# Nanobody variants against a Bacillales ferric siderophore reductase domain protein

The starting design is a 123-residue nanobody directed at a ferric siderophore reductase C-terminal domain-containing protein from Bacillales.

Target sequence: MNLEQYRIEKQHGREGVPIKQLENPEVIAEVVGRYARVSDIKLESTAASLVMKRYAVMTAAAALEYYGLYEGKKDWLKEAAFHFDHFVLLEGDQMPDMDRDWKTVVFAEHLTPMVHHFSKTCKIPQRILWENIAVRMQAVFRKKAAEYPQEQLEALFIEITDPEAEWTGVDTNPFTKYLQRPESWDVIPVRETCCRLYQIKEGQEQPYCGNCPLR

Starting binder: EVQLVESGGGVVQPGGSLRLSCAASGFTFEYYLMYWYRQAAGIERELIASIFPNGSTNYVDSVKGRFTISRDNSENTMYLQMNSLRAEDTGLYYCASVDLLGLSDSPVDDEYWGQGTLVTVSS

Residues are numbered sequentially along each chain, not by an antibody scheme. The binder's CDR2 sits against target V38, F84 and D85. Its CDR3 lays leucines against target Y35, I41, L50 and F87, while the loop's acidic residues pair with target R7, R54, R136, R142 and K143.

All structures and binding effects described here are computed, and none is an experimental measurement.

## 1. S56T

Binder S56, in CDR2, only grazes target V38. Changing it to threonine is predicted to be tolerated, without gain, so the starting design remains the baseline. Threonine makes the same glancing contact, suggesting that its extra methyl group has little to rest on.

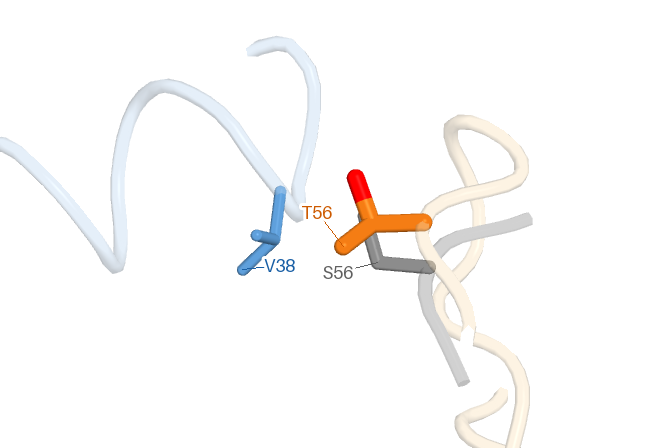
S56T beside target V38, with the old side chain in gray, the new one in orange and the target in blue. Dashes in these pictures mark polar contacts in a single prediction; only those that persist from model to model count as bonds in the text.

## 2. D99T

In CDR3, binder D99 hydrogen-bonds through its backbone to target R54. Threonine is expected to leave affinity about the same and is not kept. That bond disappears and T99 brushes target R136, while binder L100 and L101 gain contacts with target R54 and I200, respectively, which may compensate.

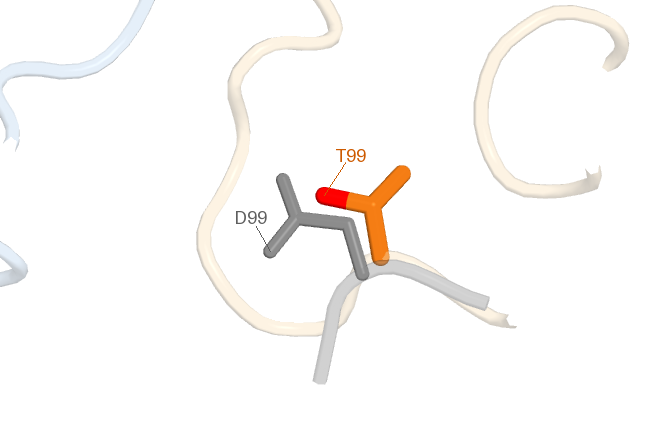
D99T, with no target residue close enough to be drawn.

## 3. Y31R

Arginine replaces binder Y31, a CDR1 residue resting against target P207. The change is expected neither to help nor to hurt, and tyrosine stays. R31 only skims target Q204 and P207, and binder L101 gains contact with target I200. The ring's contact appears dispensable.

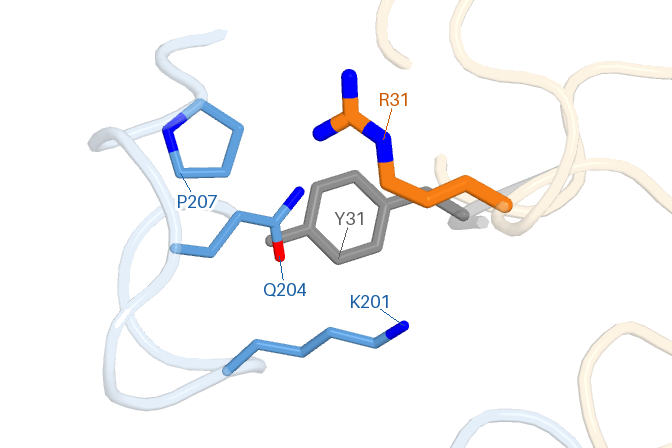
Y31R with target K201, Q204 and P207.

## 4. S106G

This variant removes the side chain of binder S106, a CDR3 residue in faint contact with target R136, A139, R142 and K143. Predicted binding holds steady, and the baseline is unchanged. Glycine remains near target A139 and R142, so the serine hydroxyl probably contributes little.

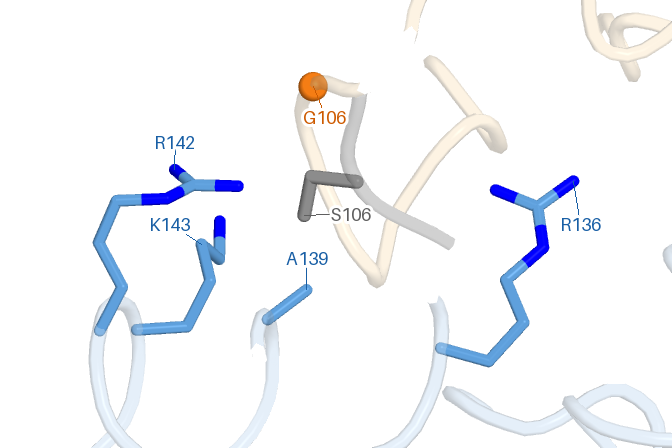
S106G with target R136, A139, R142 and K143.

## 5. F52L

Binder F52, in CDR2, nestles against target V38, F84 and D85. Leucine in its place is predicted to weaken binding greatly and is rejected. The variant cannot be placed reliably on the target, so its contacts are unknown. A smaller, branched side chain may fail to cover the surface that the flat ring occupies.

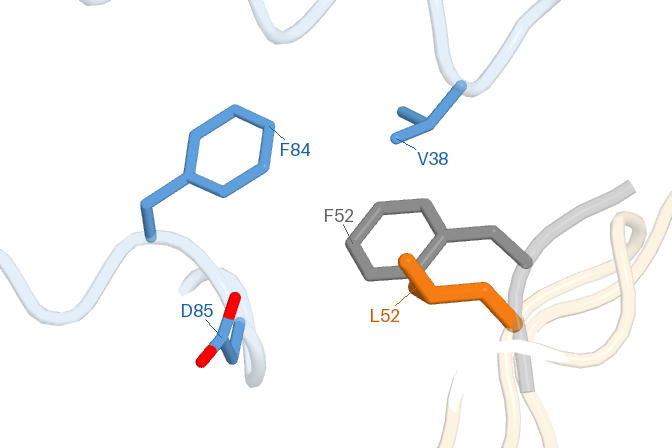
F52L with target V38, F84 and D85.

## 6. G102A

Alanine adds a methyl group at binder G102, whose backbone hydrogen-bonds to target K53 from CDR3. The change is predicted to be tolerated but is not adopted. Packing against K53 replaces the bond, and the backbone of binder S106 gains a bond to target R136, plausibly an even trade.

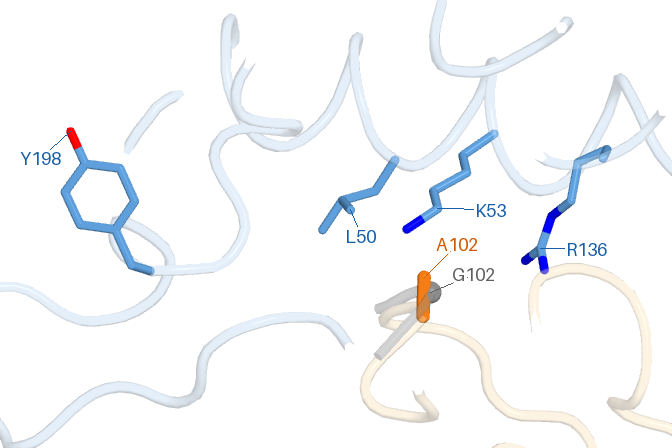
G102A with target L50, K53, R136 and Y198.

## 7. D110E

Binder D110, in CDR3, lies against target R54 and forms salt bridges with it and target R136. Lengthening it to glutamate has no clear effect on predicted affinity, so aspartate stays. E110 holds no lasting contact with the target, and binder D109 loses its bridge to target K143. These losses do not explain the neutral outcome.

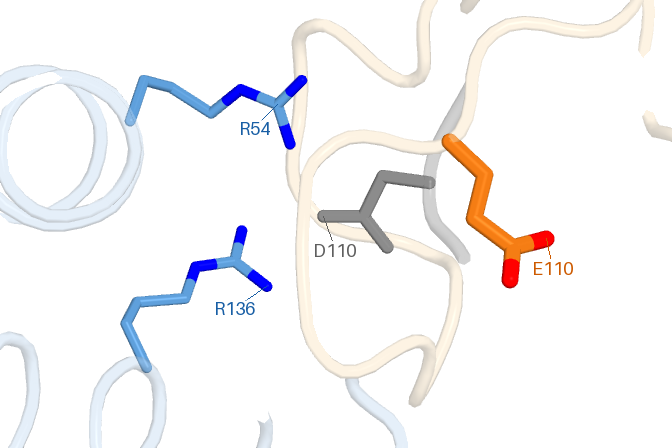
D110E with target R54 and R136.

## 8. D109E

The neighboring binder residue, D109, touches target K143 and pairs with its charge. Glutamate is expected to make little difference, and the baseline stands. Both interactions persist, probably because the flexible lysine accommodates either length of acid.

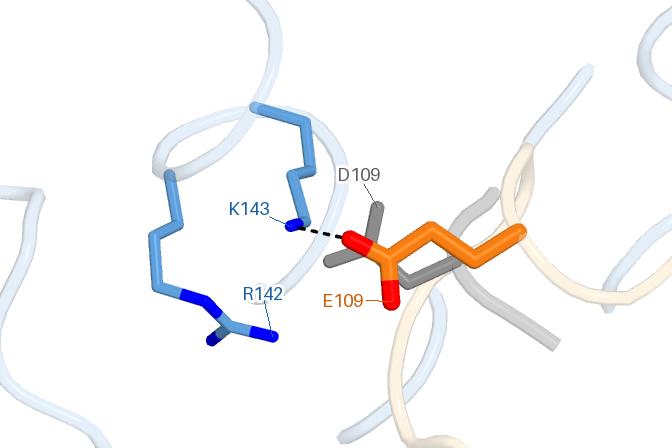
D109E with target R142 and K143.

## 9. V108M

Methionine replaces binder V108, which leans on target Y6 and K143 from CDR3. It is predicted to be tolerated without advantage, so valine remains. M108 keeps those contacts and reaches target K144, but touching another flexible lysine seems to add little.

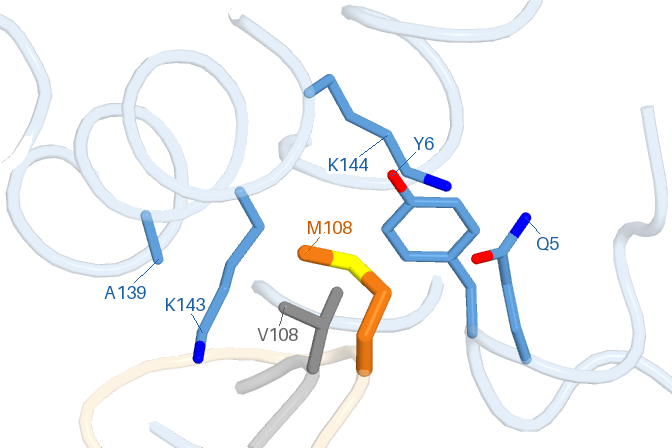
V108M with target Y6, K143 and K144 among its neighbors.

## 10. Y59V

Binder Y59, in CDR2, has no persistent contact with the target. Valine here is expected neither to enhance nor to reduce affinity and is not carried forward. It also stays clear of the target. Elsewhere, binder D109 loses its bridge to target K143 and binder D110 disengages from target R54, suggesting that these pairings matter little.

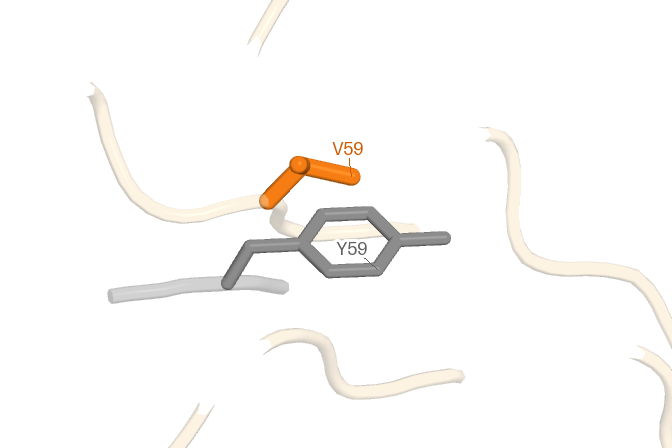
Y59V, with no target residue near enough to show.

## 11. Y59L

Leucine now replaces the same noncontacting binder tyrosine. Predicted binding is again level with the baseline, which is retained. L59 finds no stable partner, and binder D110 loses its bridge to target R136. Position 59 probably accepts both changes because it lies outside the interface.

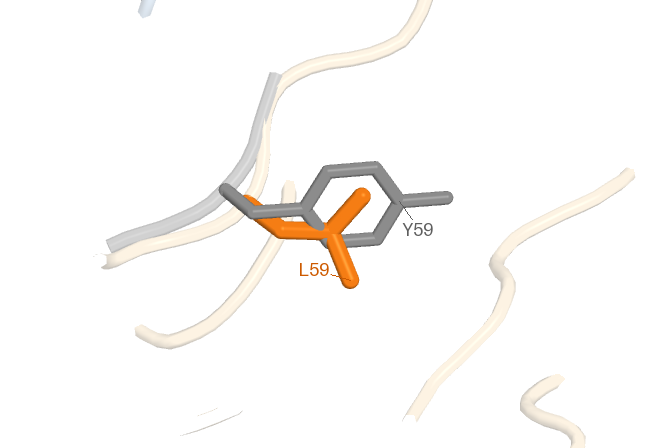
Y59L, with no target residue within drawing range.

## 12. S106D

Aspartate replaces binder S106, which lightly touches target R136, A139, R142 and K143. The change is predicted to strengthen binding and enters the baseline. D106 forms a salt bridge with target R142 and settles against K143, although binder D110 loses its bridge to target R136. With glycine neutral here, the gain plausibly comes from adding an acid to a basic patch that serine hardly uses.

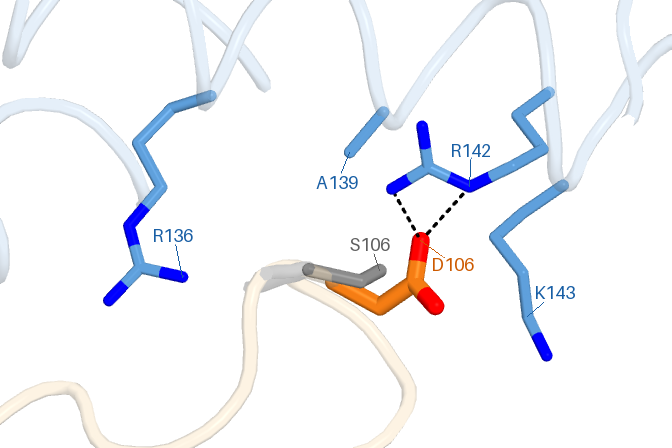
S106D with target R136, A139, R142 and K143.

## 13. F52H

In the S106D baseline, binder F52 contacts target V38 and F84. Histidine is expected to reduce affinity sharply, so phenylalanine stays. No dependable bound arrangement emerges for this variant. Taken with leucine, the result suggests that neither a ring nor hydrophobicity is enough alone, and that the site prefers a large nonpolar ring.

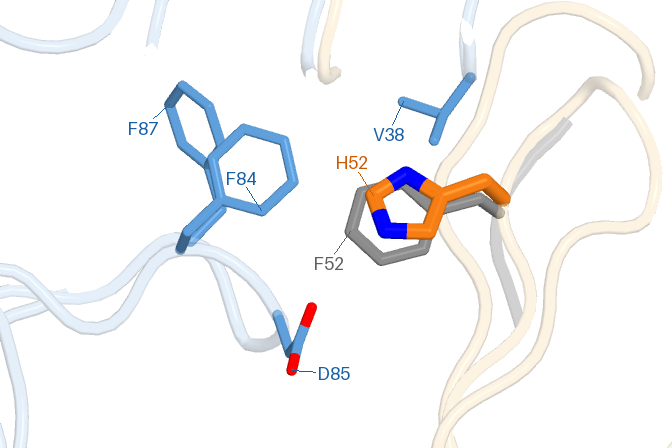
F52H with target V38, F84, D85 and F87.

## 14. P107L

Binder P107, in CDR3, sits against target Y6, V57 and A139. Changing it to leucine is predicted to be damaging, and proline is retained. L107 touches target A139 and V140 instead. Binder D105 loses its bridge to target R142, while binder L103 gains contact with target P207. The bulkier residue, lacking proline's backbone constraint, may seat the loop less well.

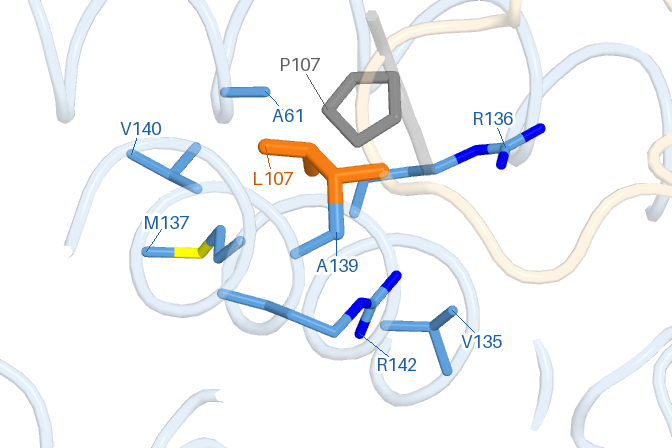
P107L with nearby target residues including R136, A139, V140 and R142.

## 15. D105P

Proline replaces binder D105, a CDR3 residue that bridges to target R142 and touches target I188. This is expected to help, and it joins S106D in the baseline. P105 contacts target I188 and G210, and its backbone hydrogen-bonds to R142. Binder L103 gains a backbone-to-backbone bond with target G210, while binder P107 leaves target Y6. A closer fit to the G210 loop may outweigh the lost salt bridge, especially with binder D106 available to R142.

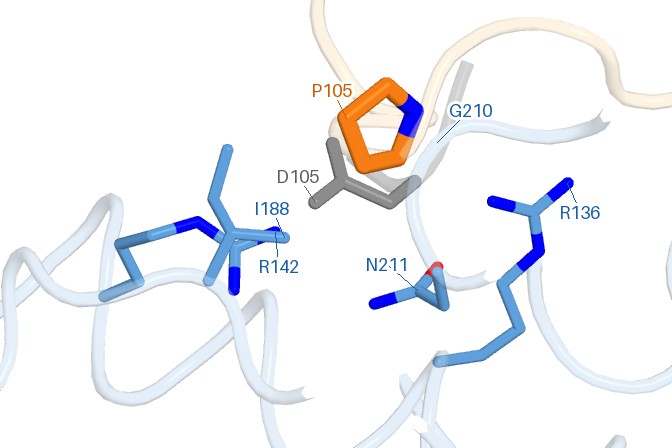
D105P with target R136, R142, I188, G210 and N211.

## 16. V98N

Binder V98, at the start of CDR3, rests against target R7. Asparagine is predicted to be advantageous and is added to the baseline. N98 hydrogen-bonds to target R54, while binder Y35 loses its bond to target R7. A polar amide probably suits these arginine-rich surroundings better than valine does.

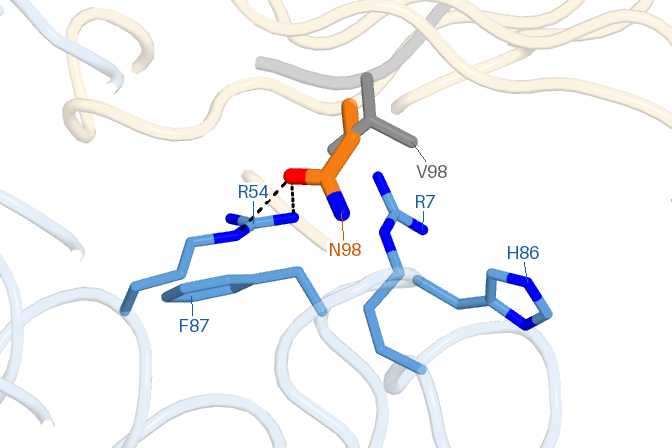
V98N with target R7, R54, H86 and F87.

## 17. P105T

Threonine replaces binder P105, which touches target I188 and G210 and bonds through its backbone to target R142. Expected affinity is about the same, so proline stays. T105 preserves these contacts, though binder D106 loses its bridge to target R142. The advantage over aspartate may therefore come from a compact, uncharged side chain rather than from proline's ring.

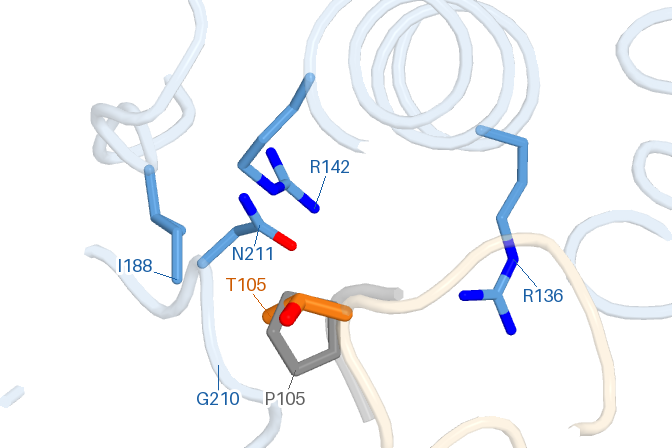
P105T with target R136, R142, I188, G210 and N211.

## 18. D109W

Binder D109, still lying against target K143 in a salt bridge, becomes tryptophan. The change is predicted to be tolerated, with no gain, and is not kept. W109 spreads across target A139, K143 and K144. Broader packing may offset the lost charge pair, or that pair may be worth little.

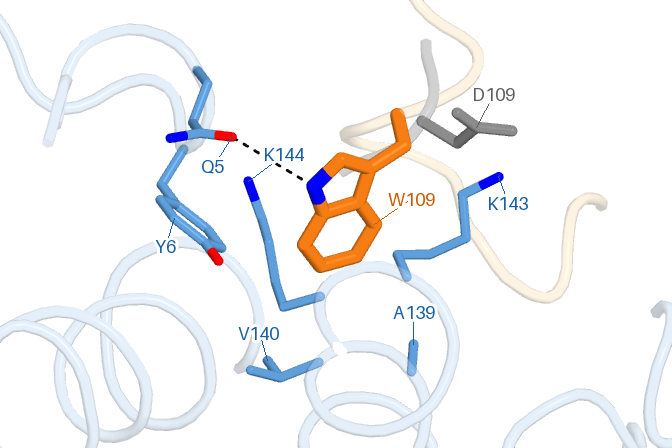
D109W with surrounding target residues including A139, K143 and K144.

## The resulting design

The best design carries V98N, D105P and S106D. It is predicted to bind far more strongly than the starting design, with a confidently modelled interface.

Final binder: EVQLVESGGGVVQPGGSLRLSCAASGFTFEYYLMYWYRQAAGIERELIASIFPNGSTNYVDSVKGRFTISRDNSENTMYLQMNSLRAEDTGLYYCASNDLLGLSPDPVDDEYWGQGTLVTVSS

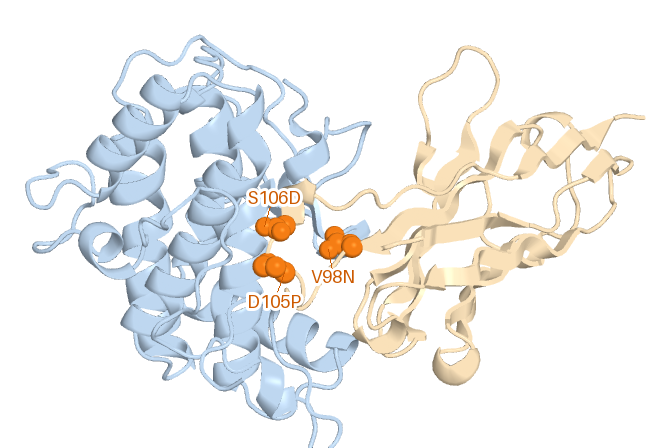
The final complex, with the target in pale blue, the binder in pale orange and the side chains changed by V98N, D105P and S106D as orange spheres.

## What this target wants from a binder

The predictions favor phenylalanine at binder position 52, against target V38 and F84, and proline at binder position 107, against target V57. They argue strongly against leucine or histidine at 52, and also against leucine at 107.

Within CDR3, they favor a hydrogen-bonding asparagine at 98 for target R54, a compact uncharged residue at 105 for target I188 and G210, and an acid at 106 for target R142. Binder N54 and the leucines at 100, 101 and 103 also line the modelled interface, but no variant tests them.

Charge appears to pay only where it is well placed, so the predictions give no support to treating every salt bridge on this basic surface as essential. The changes tried at binder positions 31, 56, 59, 99, 102, 108, 109 and 110 leave predicted binding about the same, which suggests some latitude there.